The binder covers a patch of loops, strands and helix on toxin ParE from Planctomycetia, where nonpolar side chains lie among charged ones. It is a 63-residue minibinder that meets this surface with its third helix, its first helix and the loop following that first helix.

Target sequence: MSKRKPTTVRVHLTERALRDIAQIEQYSIEQFGKATAKRYLSDLEAAIHRLAEHPGLLTQTTDFHPSLHFYRSGRHVLVCDRQADGIVILTLLHATMDIPERLSELEPTLRAETELLNRKLQQAKKSSD

Starting binder: MVIFKNAEEAIRYFKKNGVDGAESKEEAKNYIKQLKEFIKKEKNKKIIRRLKLIIFFIKLMYQ

All structures and binding outcomes here are computed predictions, not measurements. Each candidate is built on and compared with the current lead, initially the starting binder. Residues belong to the binder unless marked as the target's.

Which way does affinity move with tyrosines in place of Gly18 and Lys52?

Result: Sharply downward, in the prediction. Loop residue Gly18 only grazes target Ala95, Thr96 and Met97, while Lys52, in the third helix, rests against target Asp63. The candidate cannot be placed reliably on ParE, so contacts cannot show which substitution is responsible.

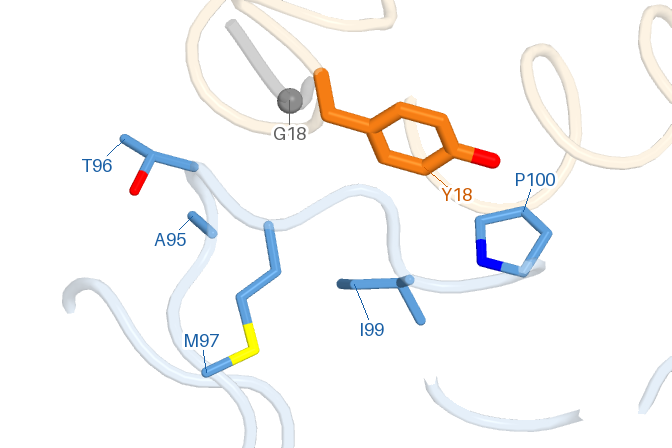
Tyrosine in place of Gly18 near target Ala95, Thr96 and Met97, with the old residue gray, the new orange and the target blue. Throughout, dashed lines are the polar contacts of just the one model drawn; the text goes by what most predictions agree on, which may be fewer bonds.

What happens to binding with proline in place of Val19 and glycine in place of Asp20?

Result: Predicted binding becomes much stronger, and this candidate becomes the current lead. Val19 touches and hydrogen-bonds to target Ala95, whereas Pro19 lies against target Ile99. Gly20 keeps the backbone bond to target Ala95 and trades aspartate's salt bridge with target Arg75 for a backbone hydrogen bond. The Leu60 backbone also gains a bond to target Arg72. Rigid proline beside flexible glycine may fit the loop better, though neither can be credited alone.

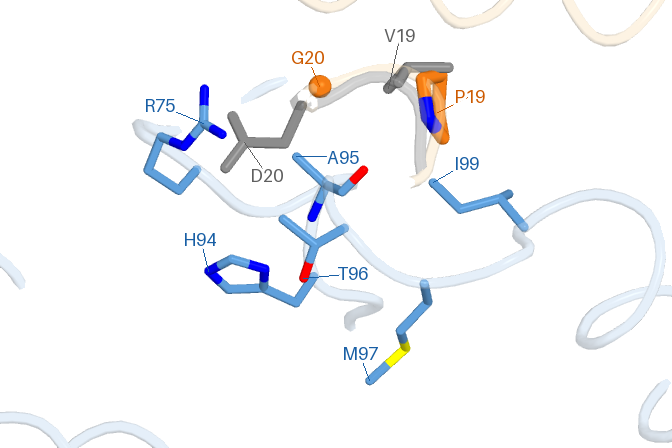
Proline and glycine in place of Val19 and Asp20, near target Arg75, Ala95 and Ile99.

Suppose tryptophan stands in place of Gly18 and tyrosine in place of Leu53. Is this a poorer binder?

Result: Yes, it is predicted to be far poorer. Leu53, in the third helix, nestles against target Asp63, Phe64 and Pro100. Either larger ring might crowd the interface, but no dependable arrangement emerges to confirm this.

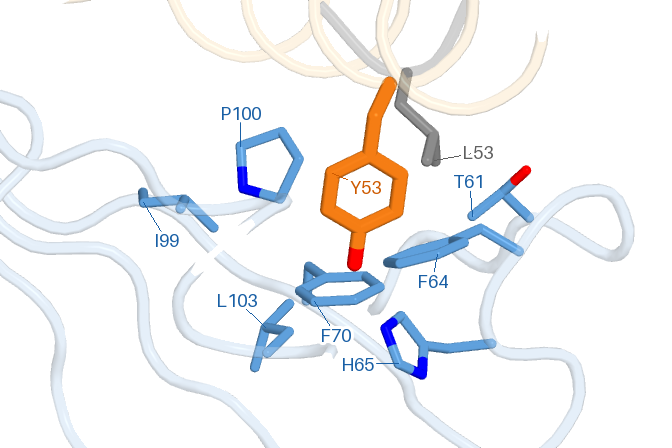
Tyrosine in place of Leu53, near target Phe64 and Pro100.

Would threonine in place of Ile54 hurt the binder's grip?

Result: No, the modelled grip improves, and the substitution joins the current lead. Neither residue at this third-helix position holds a steady contact with ParE. Nearby Phe57 gains contact with target Pro100, so the benefit may be indirect.

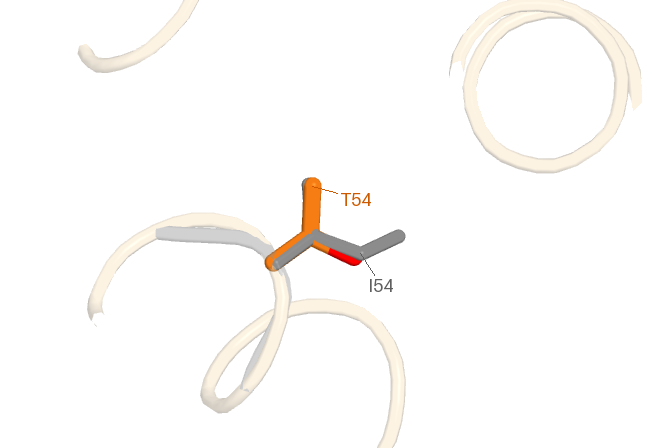
Threonine in place of Ile54, with no target residue close enough to draw.

Does aspartate in place of Met61 strengthen or weaken the complex?

Result: It greatly weakens the predicted complex, leaving the binder's placement uncertain. Met61, late in the third helix, lies against target Arg72, Arg75 and Ala95. Although arginines might seem to invite an acid, this site probably favors a long, nonpolar side chain.

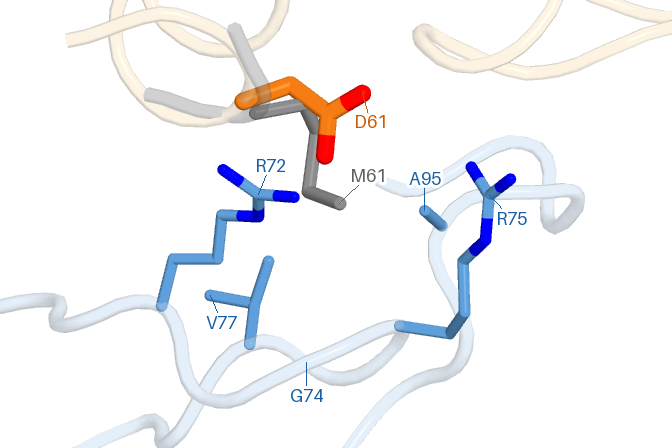
Aspartate in place of Met61, near target Arg72, Arg75 and Ala95.

Where does affinity go with histidine in place of Asn17 and alanine in place of Gly18?

Result: Computed affinity falls steeply. Asn17, in the first helix, brushes the target, while His17 makes no lasting contact. Ala18 meets target Thr96, but Pro19 loses target Ile99 and Gly20 loses its bond to target Arg75. Together, the substitutions appear to unsettle the loop.

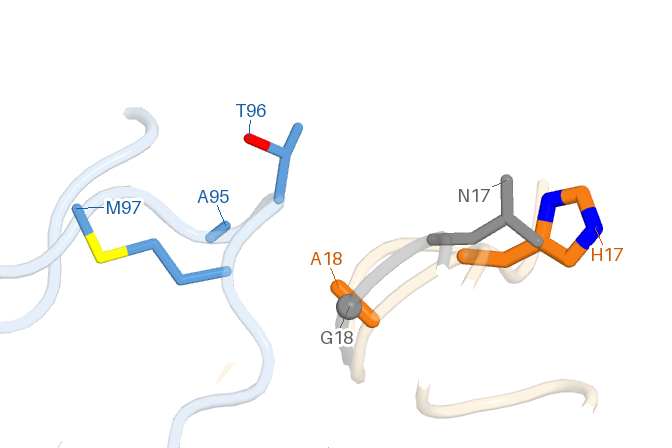
Histidine and alanine in place of Asn17 and Gly18, near target Ala95, Thr96 and Met97.

What consequence does valine in place of Ile47 have for binding?

Result: Essentially none is predicted, so the current lead stays. Neither side chain at this third-helix position steadily touches ParE.

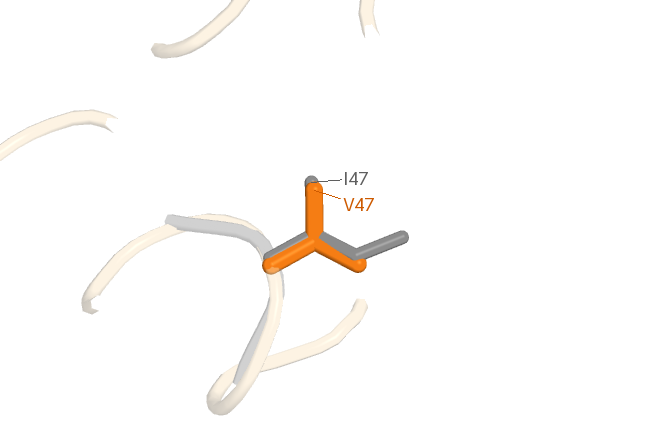
Valine in place of Ile47, with no target residue nearby.

With aspartate in place of Asn44, does the design become a poorer binder?

Result: No, it is expected to be about as good, and the current lead stands. The added charge sits in a loop away from the target.

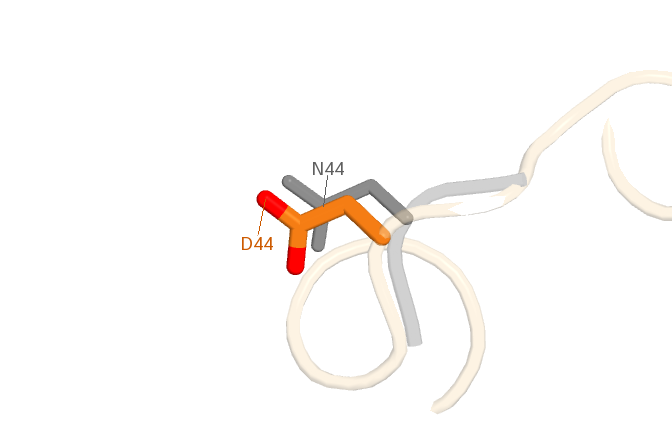
Aspartate in place of Asn44, with no target residue in range.

Would phenylalanine in place of Tyr13 and alanine in place of Gly21 loosen the grip?

Result: No, predicted binding holds steady, and neither is kept. These positions, in the first helix and the following loop, make no persistent target contact before or after.

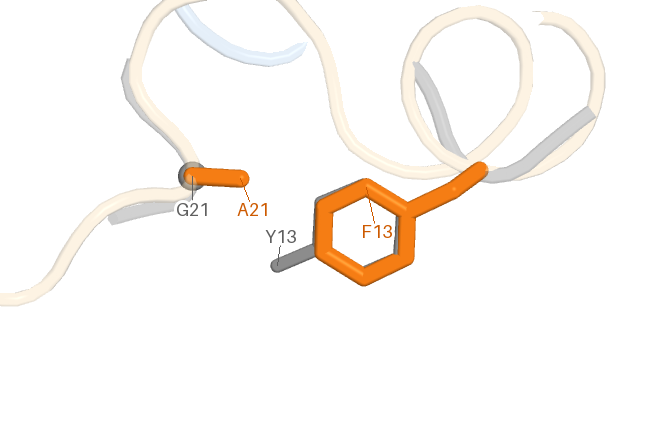
Phenylalanine and alanine in place of Tyr13 and Gly21, with no target residue nearby.

Does leucine in place of Phe57 strengthen or weaken the complex?

Result: Neither, as modelled, so Phe57 stays. From the third helix, its ring reaches target Phe70, Ile99, Pro100 and Leu103. Leucine retains target Ile99 and Pro100, while Arg49 and Lys52 let go of target Asp63. A smaller hydrophobic side chain apparently suffices.

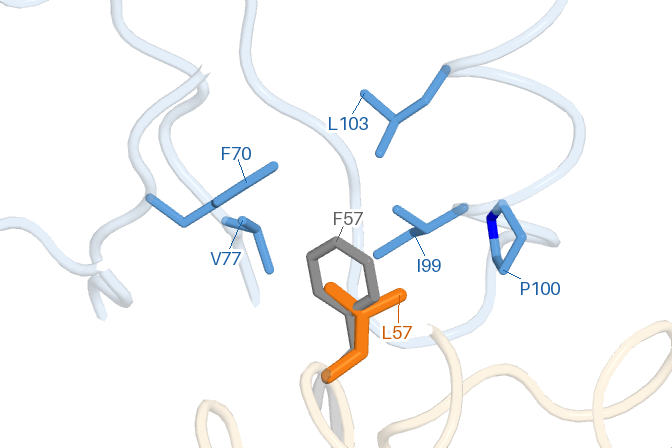
Leucine in place of Phe57, near target Phe70, Ile99, Pro100 and Leu103.

Which direction does affinity take with glutamine in place of Arg50?

Result: Predicted affinity drops a long way. Arg50, in the third helix, forms a salt bridge with target Asp98 and leans on target Pro100. The shorter, neutral glutamine does neither, and Gly20 also loses its bond to target Arg75. Arginine's charge and reach probably both matter.

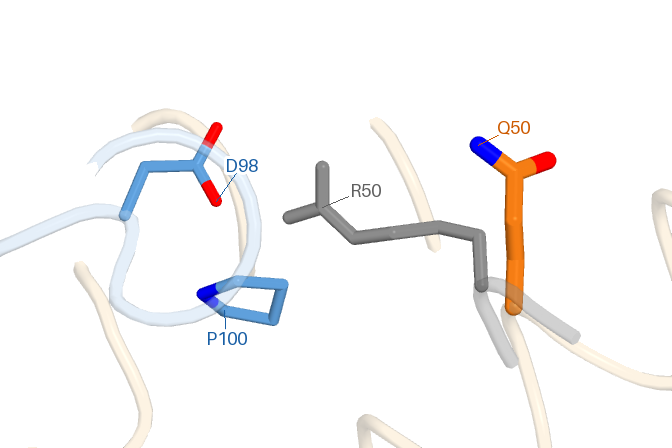
Glutamine in place of Arg50, near target Asp98 and Pro100.

How does tyrosine in place of Phe56 affect binding?

Result: Computed binding is about unchanged, and Phe56 stays. This third-helix ring lies across target Thr59, Gln60, Thr61 and Phe70. Tyrosine keeps most of that contact and adds hydrogen bonds to target Thr59 and Gln60, which may merely repay the cost of displacing water.

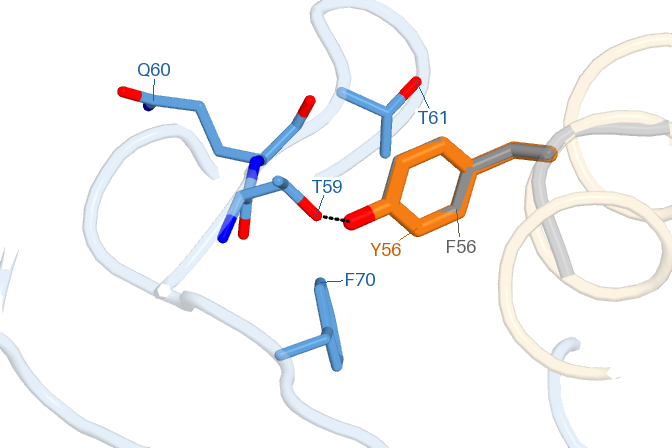
Tyrosine in place of Phe56, near target Thr59, Gln60 and Phe70.

Suppose valine sits in place of Lys15. Does the binder become poorer?

Result: Yes, it is predicted to be poorer. From the first helix, Lys15 forms salt bridges with target Asp98 and Glu101. Valine still touches the aspartate but cannot pair with either charge, a likely cause of the decline. The backbone bonds from Gly20 to target Arg75 and from Leu60 to target Arg72 also disappear.

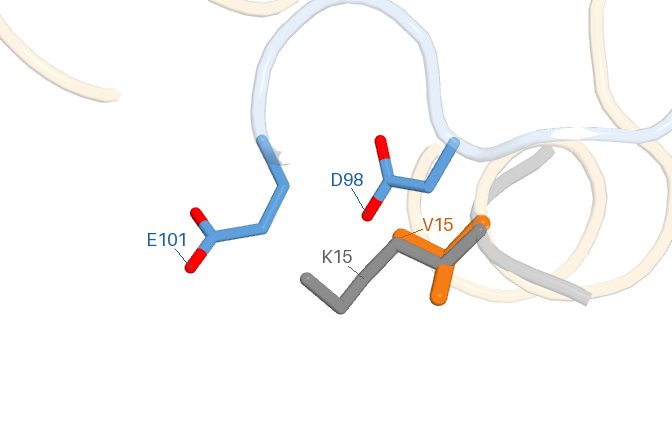
Valine in place of Lys15, near target Asp98 and Glu101.

Would methionines in place of Arg50 and Phe57 hurt the grip?

Result: Yes, the modelled grip weakens greatly. Met50 has no stable target contact, and Met57 keeps only target Ile99. Losing the salt bridge to target Asp98 is a plausible cause, as with Gln50, although Met57 may contribute.

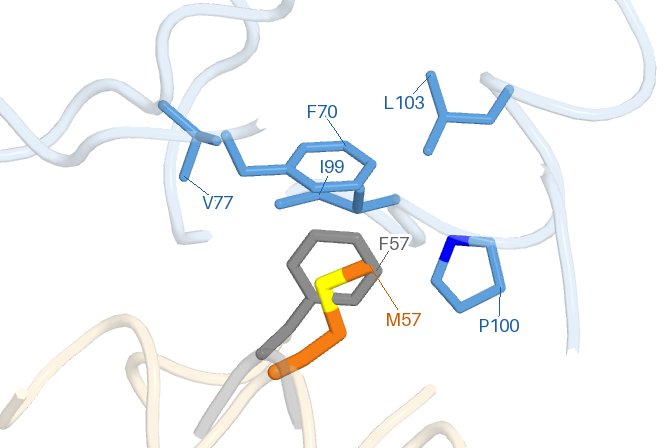
Methionine in place of Phe57, near target Phe70, Ile99 and Pro100.

Is the complex stronger or weaker with histidine in place of Phe56?

Result: Neither, by prediction, so the current lead remains. Histidine covers the same target residues and hydrogen-bonds to target Thr59. Nearby contacts shift, with Leu60 gaining target Phe70 and Phe57 losing target Pro100. As with tyrosine, a flat ring seems sufficient.

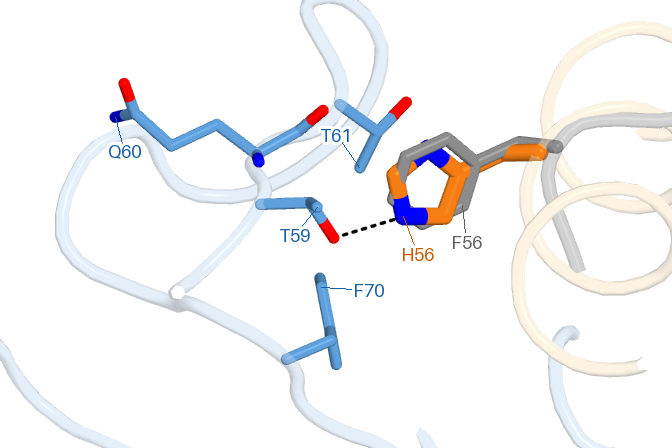
Histidine in place of Phe56, near target Thr59, Thr61 and Phe70.

Which way does affinity move with asparagine in place of Lys15 and valine in place of Gly20?

Result: Far downward, as computed. Asn15 loses the salt bridges to target Asp98 and Glu101. Val20 touches target Arg75, Ala95 and Thr96 but lacks glycine's backbone bonds, although Gly18 gains one to target Thr96. The lost charge echoes Val15, but the two substitutions' effects cannot be separated.

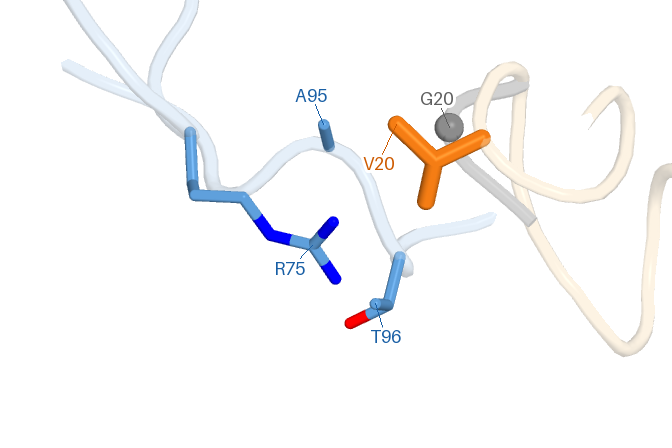
Valine in place of Gly20, near target Arg75, Ala95 and Thr96.

The best design overall carries proline in place of Val19, glycine in place of Asp20 and threonine in place of Ile54. Its interface is confidently modelled, and its predicted binding is far better than the starting binder's.

Final binder: MVIFKNAEEAIRYFKKNGPGGAESKEEAKNYIKQLKEFIKKEKNKKIIRRLKLTIFFIKLMYQ

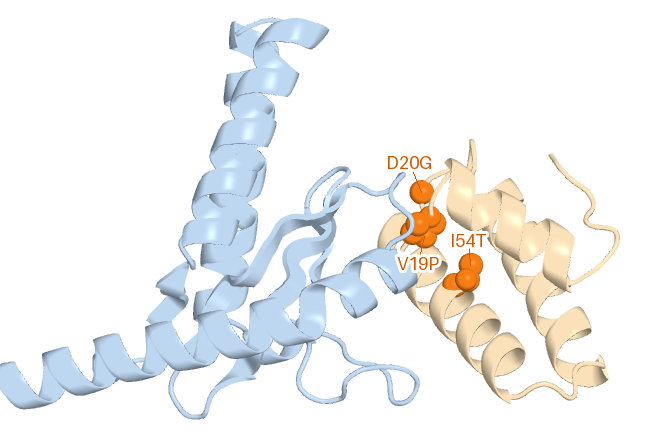
The final complex, with ParE pale blue, the binder pale orange and the substituted side chains as orange spheres.

Against this target, the predictions favor long, positively charged side chains at binder positions 15 and 50, facing target Asp98 and, for Lys15, target Glu101. They also favor a Gly18, Pro19, Gly20 loop that touches target Ile99 and offers its backbone to target Arg75 and Ala95.

Along the third helix, Leu53, Phe56, Phe57, Leu60 and Met61 supply the nonpolar contact. Position 56 accepts each ring tried, with no clear reward for extra hydrogen bonds, and position 57 tolerates leucine. Threonine is favored over isoleucine at position 54, apparently indirectly.

The predictions argue against neutralizing Lys15 or Arg50 and against aspartate at position 61. They also suggest caution about enlarging Gly18, Gly20 or Leu53, though those substitutions appear only alongside others.